Scientist: A leucine in a loop of our target, a CRISPR-associated endonuclease, touches both chains of this antibody Fv.

The target is: MIKRKVTTDWIVRQIREGKAYRFYLTSDWQKVRDAKKAKEHYECERCRAVGKYSPCEAVHHKLYLKVRPDLALDINNLECLCKDCHYKEHHKYEPKKLKDEFAERW

The starting design is: VH: QVQLVQSGAEVKKPGASVKVSCKAFGYTSTSSLMHWVRQAPGQGLEWVGWISMEEGLTNYAQKFQGRVTMTRDTSISTAYMELSRLRSDDTAVYYCARDSRSSPGLAIWGQGTMVTVSS VL: DIQMTQSPSSVSASVGDRVTIACRASEYIYKNLNWYQQRPGKAPQLLIYAADKLQSGVPSRFSGSGSGTDFTLTINSLQPEDFATYYCQQIRDLPLTFGGGTKLEIK

Predicted structure:
């Protein structure tokens, strides 16, 4: 766990150095992530929006760190996702062949 | 409650530089990003980059890298954009803009600054 | 860079009409899309953020929809003040990019 003041400038420097993962190791992130999970009752928000239930597996930024580093710790910029929704969010639109293969292996 | 007021129109020759200012009035957040967006006459909108008002860190669209410099003076709530080695295709209205606290879009825009590059 | 393609480039319509404007992203952007209105000689104004959320102060005749790559702005019961140019914008990745615009003209 990294115990330092998280600032916009620090985040951008980590991204430029290819070390964006360091943000997710900070205590500031872990506190806001846990608060978001509790706020959403540990449910996937995308599944809930279409009337389905799935447990929250991860919290991600609605606006990515590189685009809005100033909102990195803003709870309103966070979204709870289930395993499926989290996978789709972090794997950009795949070629049709590859996407079909991954969906089946789910 | 936030208003952005930009400096006046500029006429420049090719090869010169221009510096546009954007002063914020009303309630502001020092952690907010100030964006710059331009629009050539009769054309669409083009993002130039942003500056973090808190520490002055910048991020520019690659097209402008090496020619644009964004700065700010937090004591007077003012952001600046300087564009060097001007060409005729830099003729545009230059806007500063920022998000509001309630939405991720650019909800607050300056009135625009016309920069005309002609020989 | 993520290219944003708007269609149509212009549309003529009458007061009271329903108008639909399309925007397509060159890659997946989920709901990281905004819509702006720009009246002649004025700065753009934010209408819709997060693909389908109405900005404060914007009339309810405006609505947005879509996710992924295909997005739509709809104006119900067109009013005289709605004759303007409309832009979509993706905020998924840098550089931030706008669509080419759709000019809405009075018929």
């Amino acid at each position: 766990m990294i115990k330092r003041k998280v600032t916009t400038d620090w985040i951008v420097r980590q991204i430029r150095e290819g070390k964006a993962y360091r943000f997710y190791l900070t205590s500031d992130w872990q506190k806001v992530r846990d608060a978001k999970k509790a706020k959403e009752h540990y449910e996937c928000e995308r599944c809930r929006a279409v009337g389905k239930y799935s447990p929250c597996e991860a919290v991600h930024h609605k606006l990515y760190l590189k685009v809005r580093p100033d909102l990195a710790l803003d709870i309103n910029n966070l979204e709870c996702l289930c395993k499926d929704c989290h996978y789709k969010e972090h794997h950009k639109y795949e070629p049709k062949k590859l996407k079909d293969e991954f969906a089946e292996r789910w | 409650q936030v208003q952005l007021v930009q400096s006046g129109a500029e006429v420049k020759k090719p090869g010169a530089s221009v510096k546009v200012s954007c002063k914020a009035f009303g309630y502001t957040s020092t952690s907010s990003l100030m964006h710059w967006v331009r629009q050539a006459p009769g054309q669409g909108l083009e993002w130039v980059g942003w500056i973090s008002m808190e520490e002055g860190l910048t991020n520019y669209a690659q097209k402008f890298q090496g020619r644009v410099t964004m700065t700010r003076d937090t004591s007077i709530s003012t952001a600046y954009m300087e564009l060097s080695r001007l060409r005729s295709d830099d003729t545009a209205v230059y806007y500063c803009a920022r998000d509001s606290r309630s939405s991720p879009g650019l909800a607050i825009w300056g009135q625009g600054t016309m920069v005309t590059v002609s020989s | 860079d993520i290219q944003m393609t708007q269609s149509p480039s212009s549309v003529s319509a009458s007061v009271g009409d329903r108008v639909t404007i399309a925007c397509r992203a060159s890659e997946y952007i989920y709901k990281n899309l905004n819509w702006y209105q720009q009246r002649p000689g004025k700065a753009p104004q934010l209408l819709i953020y997060a693909a389908d959320k109405l900005q404060s102060g914007v009339p309810s005749r405006f609505s947005g929809s879509g996710s992924g790559t295909d997005f739509t702005l709809t104006i119900n019961s067109l009013q005289p003040e709605d004759f303007a140019t409309y832009y979509c914008q993706q905020i998924r990745d840098l550089p931030l990019t706008f669509g080419g615009g759709t000019k809405l003209e009075i018929k």

Colleague: Every structure and effect on binding here is computed, not measured. Numbering runs sequentially along each chain. I label antibody residues heavy or light, so unlabelled ones are the target's. Each trial alters the template, the best design so far.

Scientist: Would heavy W50L/light Y28E change binding relative to the starting design?

Colleague: Yes, it is predicted to be far weaker. Heavy Trp50 in CDR-H2 rests against Pro69, and light Tyr28 in CDR-L1 against Tyr93. Losing those rings may cost packing, but the variant has no reliable pose, and neither mutation can be blamed alone.

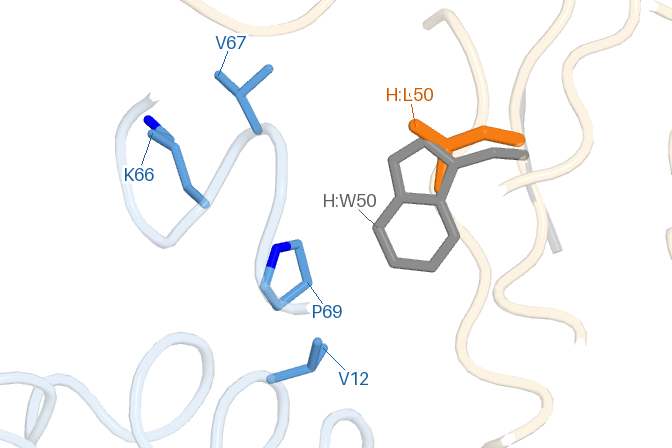
Heavy W50L overlaid on the earlier pose near Val12 and Pro69, with the old side chain gray, the new orange and target residues blue. Only one of the repeated predictions is pictured each time, with dashes for its possible hydrogen bonds; the text follows the consensus of the predictions, so the two can differ.

Scientist: Would you expect heavy S32R to help engagement?

Colleague: No, predicted engagement seems unaffected. Heavy Ser32 in CDR-H1 only grazes Asp70. The arginine sits near the similarly charged Arg68, while heavy Asp99 loses its unfavorable closeness to Asp70, so the effects may cancel. The serine stays.

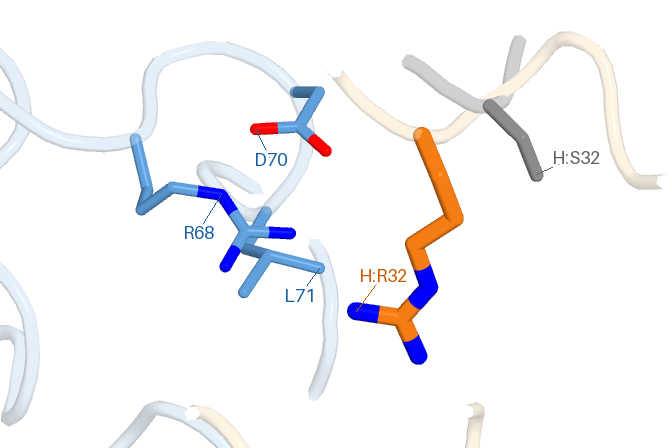
Heavy S32R near Arg68, Asp70 and Leu71.

Scientist: Is it true that light L94D would leave binding unaffected?

Colleague: No, modelled binding drops sharply. Light Leu94 in CDR-L3 lies against Val67. The variant cannot be placed with confidence, but a carboxylate probably suits that hydrophobic neighbor poorly.

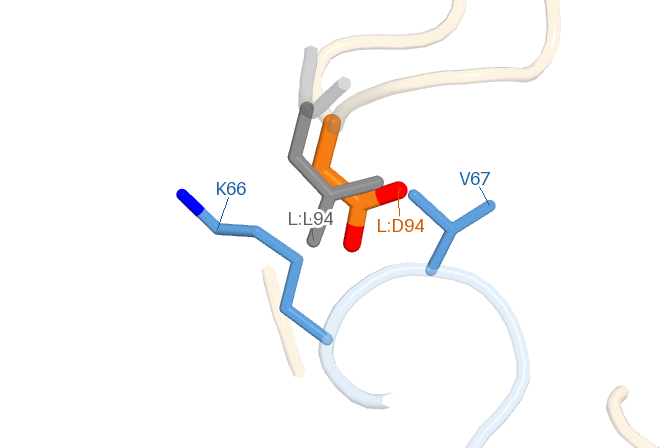
Light L94D overlaid on the earlier pose beside Lys66 and Val67.

Scientist: Is heavy L33K harmful or helpful?

Colleague: Very harmful, the prediction says. Heavy Leu33 in CDR-H1 touches Asp70, which might seem to invite a lysine. No dependable pose emerges, so repulsion from nearby Arg68 is only a guess.

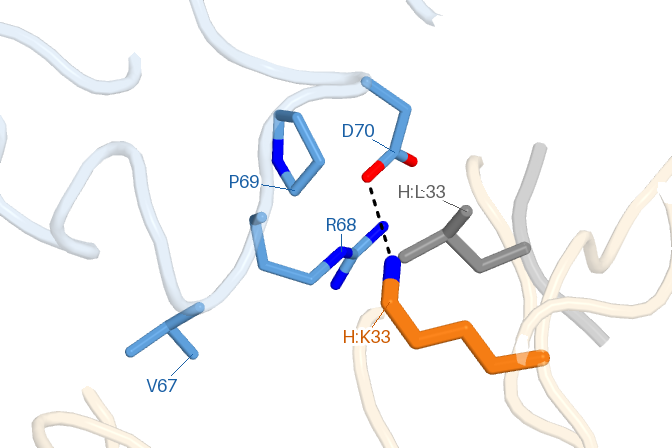
Heavy L33K near Arg68, Pro69 and Asp70.

Scientist: Would heavy P104W bind any differently from the template?

Colleague: Yes, far more strongly in the prediction, and it becomes the template. Heavy Pro104 in CDR-H3 touches Leu63, whereas tryptophan also reaches Lys62, Asn76 and Asn77. Its broad ring probably covers surface that proline leaves open. Meanwhile, light Tyr30 switches its hydrogen bond from Arg46 to Glu79.

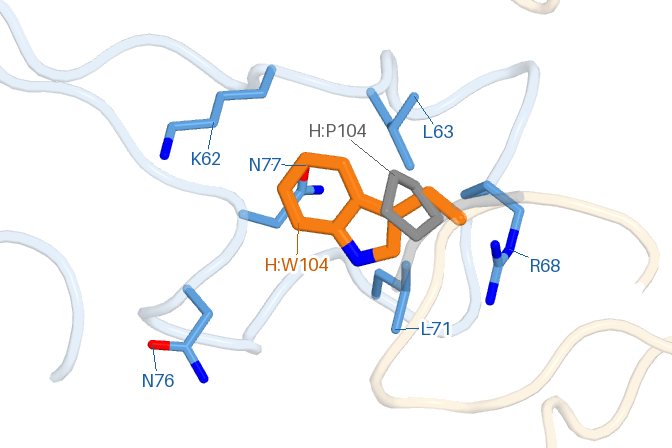
Heavy P104W among Lys62, Leu63, Asn76 and Asn77.

Scientist: Should light Y28W help the antibody engage?

Colleague: No, it is expected to hinder engagement. In this template, light Tyr28 lies against Glu89 and Lys92 and hydrogen-bonds to Glu89. Tryptophan keeps the packing and adds Tyr93, but that apparently fails to repay the lost hydrogen bond.

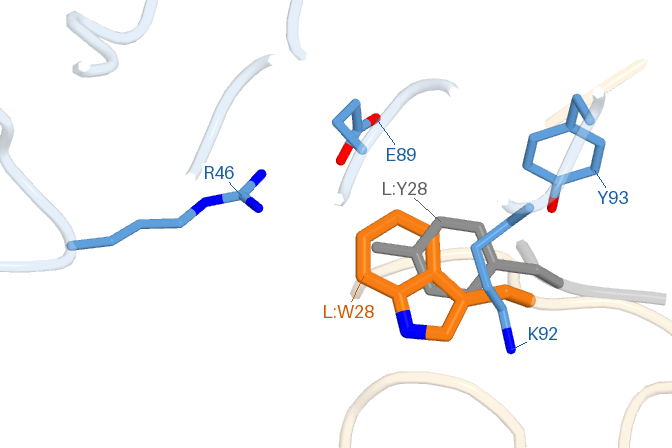
Light Y28W beside Glu89, Lys92 and Tyr93.

Scientist: Would binding be unaffected by light Y28I?

Colleague: No, computed binding falls steeply. Isoleucine touches Tyr93 but gives up Glu89 and Lys92. Light Tyr30 also loses Arg46 and Glu79, and light Asn32 its hydrogen bond to the Lys62 backbone. An aromatic ring here may help seat the whole of CDR-L1, which would explain why tryptophan costs less.

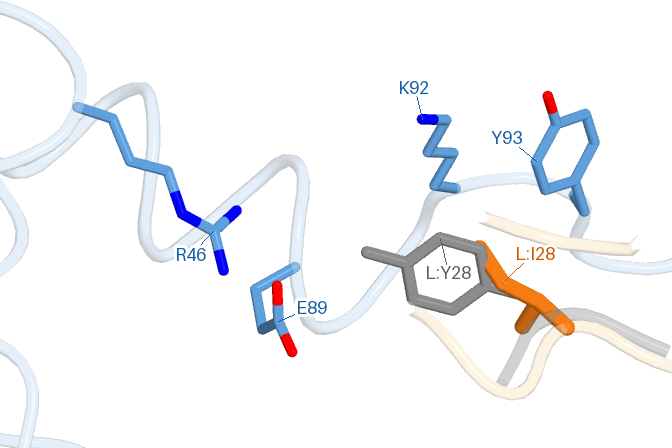
Light Y28I near Arg46, Glu89, Lys92 and Tyr93.

Scientist: Does heavy S52T harm or help?

Colleague: It is predicted to help, and joins the template. Heavy Ser52 in CDR-H2 hydrogen-bonds to Asp9 on a target helix. Threonine keeps that bond and adds packing there, plausibly through its extra methyl group. Heavy Glu55 gains a backbone hydrogen bond to Asp9, although heavy Trp50 loses contact with Pro69.

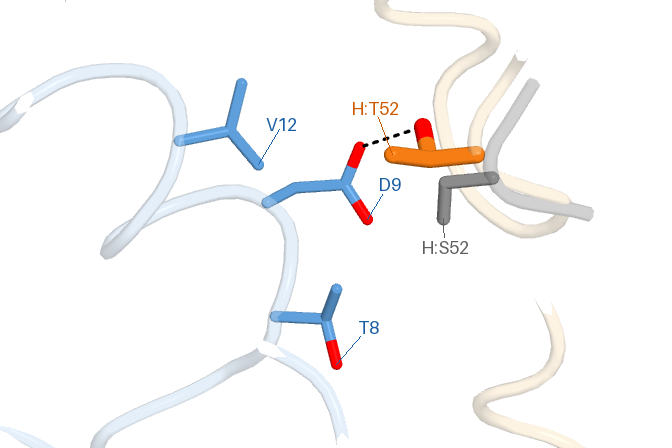
Heavy S52T beside Thr8, Asp9 and Val12.

Scientist: Would light Y30F make any difference to binding?

Colleague: Essentially none is predicted, so the template stands. Either ring at this CDR-L1 position rests against Arg46 and Lys62. Removing the hydroxyl costs the hydrogen bond to Glu79, while heavy Arg101 gains a salt bridge with Asp74. The lost bond seems dispensable or compensated.

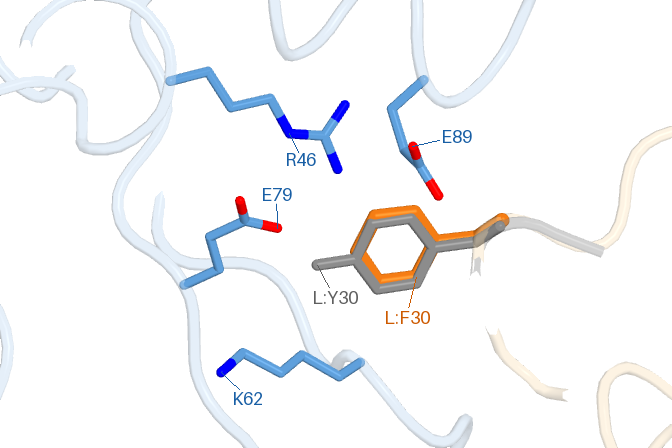
Light Y30F near Arg46, Lys62 and Glu79.

Scientist: Would you expect heavy W104E to aid engagement?

Colleague: No, it hinders modelled engagement. Heavy Trp104 now spans Lys62, Leu63, Leu71, Asn76 and Asn77, while glutamate keeps only Leu63. Like proline, it seems too small for this patch, and its charge is a poor match for leucine.

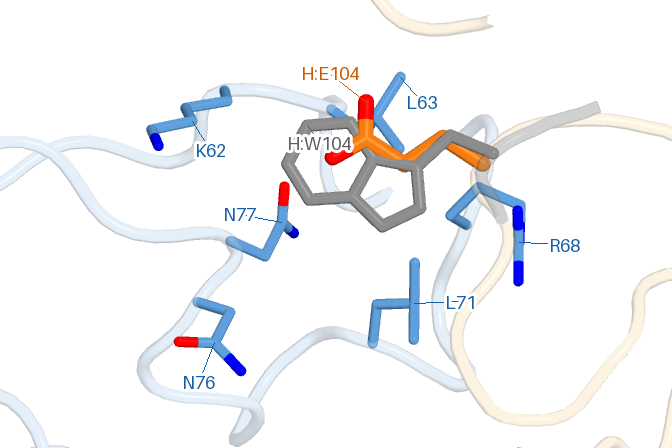
Heavy W104E among Lys62, Leu63, Leu71, Asn76 and Asn77.

Scientist: Is it true that heavy L57E/light Y30F would leave binding unchanged?

Colleague: No, predicted binding rises, and both mutations enter the template. Heavy Leu57 in CDR-H2 lies along Asp9, Val12, Arg13 and Arg16. Glutamate keeps most of that packing, forms salt bridges with Arg13 and Arg16, and makes a backbone hydrogen bond to Asp9 despite their like charges.

Light Phe30 again keeps its packing without the Glu79 bond, heavy Arg101 pairs with Asp74, and heavy Trp50 regains Pro69. Since light Y30F alone is neutral, the gain probably comes from the glutamate.

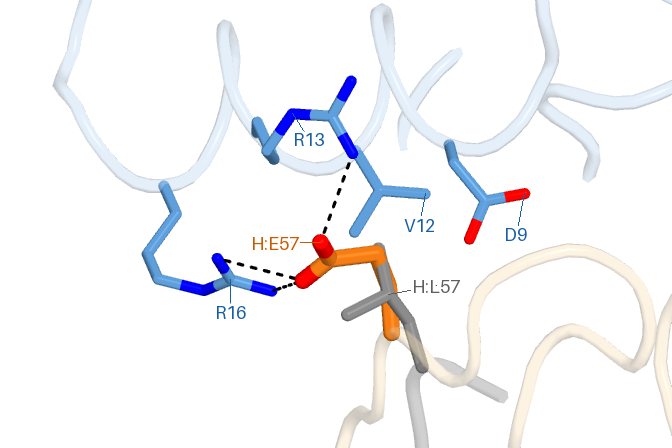
Heavy L57E beside Asp9, Val12, Arg13 and Arg16.

Scientist: Is light R92V harmful or helpful?

Colleague: Severely harmful to computed binding. Light Arg92 in CDR-L3 lies against Tyr64, hydrogen-bonds to it and forms a salt bridge with Glu89. Valine retains only the packing, presumably for lack of reach and charge. Light Tyr28 also loses its bond to Glu89, light Phe30 leaves Lys62, and heavy Trp104 leaves Leu71.

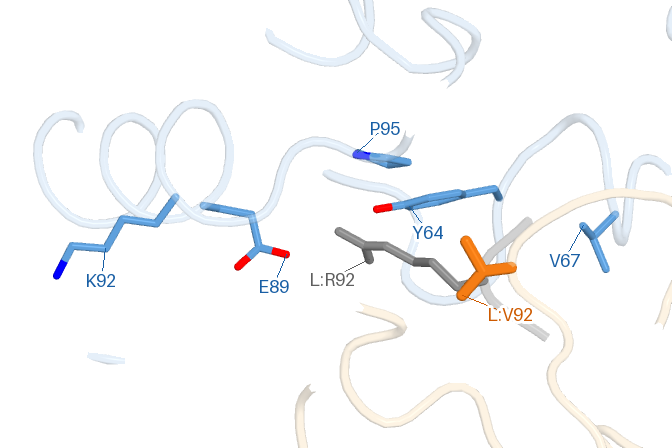
Light R92V near Tyr64 and Glu89.

Scientist: Would light I91F bind differently from the template?

Colleague: Yes, it is expected to bind more weakly. Both side chains at this CDR-L3 position touch Leu63. With phenylalanine, however, heavy Trp104 loses Leu71, Asn76 and Asn77, even as light Phe30 gains Glu89 and Tyr93. The added bulk may disturb the tryptophan's fit.

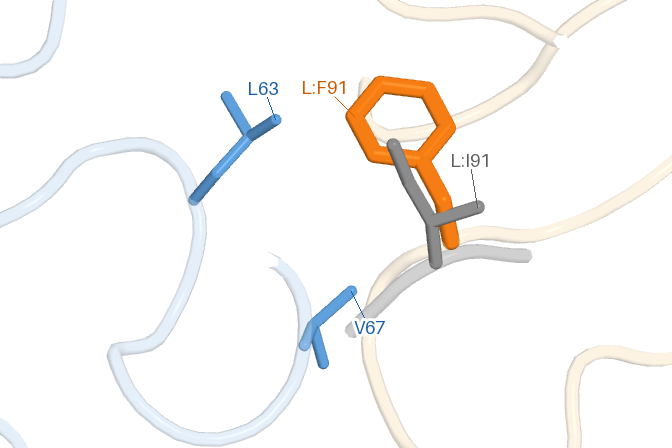
Light I91F beside Leu63 and Val67.

Scientist: Should heavy D99P/light R92Q help engagement?

Colleague: No, predicted engagement suffers greatly. Heavy Asp99 in CDR-H3 pairs with Arg68, as light Arg92 does with Glu89. The neutral replacements still touch Arg68 and Tyr64 respectively, but the salt bridges and the Tyr64 hydrogen bond disappear. Heavy Ser100 loses its backbone bond to Arg68, heavy Arg101 loses Asp74, and heavy Trp104 loses Leu71. Lost charge pairing is a plausible cause, though this trial cannot separate the mutations.

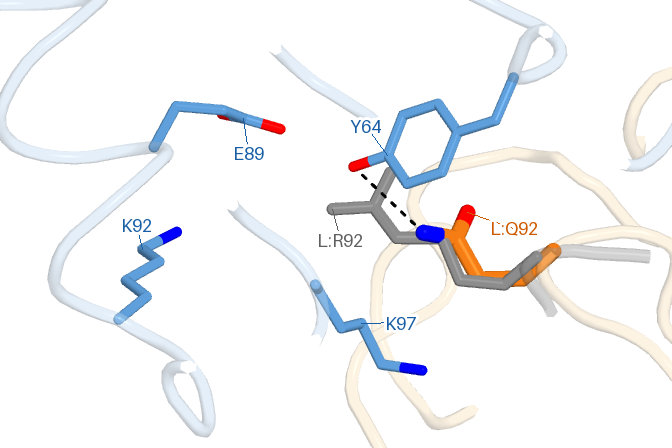
Light R92Q near Tyr64 and Glu89.

Scientist: Would heavy S31G/L33Y leave binding as it is?

Colleague: No, modelled binding drops a long way. In CDR-H1, heavy Ser31 hydrogen-bonds to Asp70, and heavy Leu33 now just brushes Thr8 and the stretch from Val67 to Asp70. Glycine removes a hydroxyl and tyrosine may crowd that loop, but without a trustworthy pose the cause stays open.

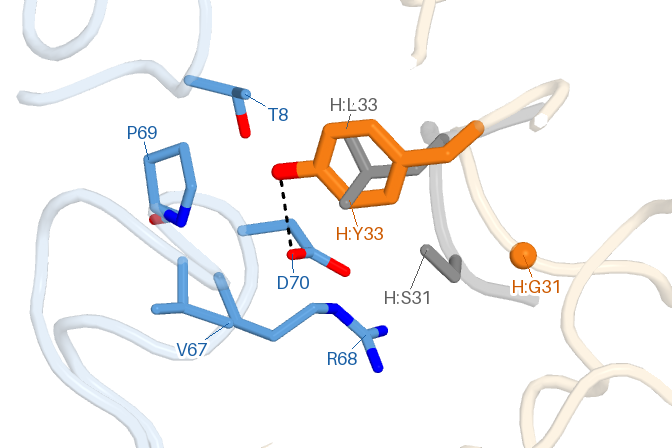
Heavy S31G/L33Y near Thr8, Arg68 and Asp70.

Scientist: Which design comes out best overall?

Colleague: The one carrying heavy S52T/L57E/P104W and light Y30F. Its interface is confidently modelled, and its predicted binding is far better than the starting design's.

Its sequence is: VH: QVQLVQSGAEVKKPGASVKVSCKAFGYTSTSSLMHWVRQAPGQGLEWVGWITMEEGETNYAQKFQGRVTMTRDTSISTAYMELSRLRSDDTAVYYCARDSRSSWGLAIWGQGTMVTVSS VL: DIQMTQSPSSVSASVGDRVTIACRASEYIFKNLNWYQQRPGKAPQLLIYAADKLQSGVPSRFSGSGSGTDFTLTINSLQPEDFATYYCQQIRDLPLTFGGGTKLEIK

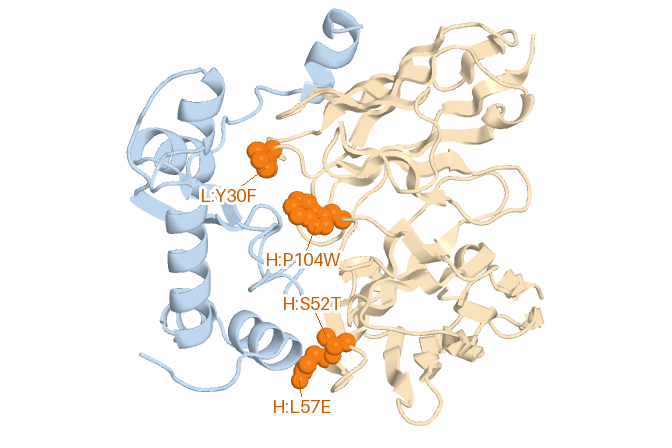
The final complex, with the target pale blue, the binder pale orange and side chains that differ from the start as orange spheres.

Scientist: So what does this target want from a binder?

Colleague: The predictions favor a broad aromatic at heavy 104 over the Leu63 patch, with isoleucine rather than phenylalanine at light 91. Along the helix, they favor threonine at heavy 52 against Asp9 and glutamate at heavy 57 facing Arg13 and Arg16. Around Tyr64 and Glu89, they prefer the long, charged light Arg92 and the hydrogen-bonding ring of light Tyr28. Hydrophobic light Leu94 suits Val67, while light 30 accepts tyrosine or phenylalanine.

They argue against lysine at heavy 33, acids at light 94 or heavy 104, and short hydrophobic replacements at light 28 or 92. Heavy Ser31, Trp50 and Asp99 also look worth keeping, though that evidence comes only from paired mutations.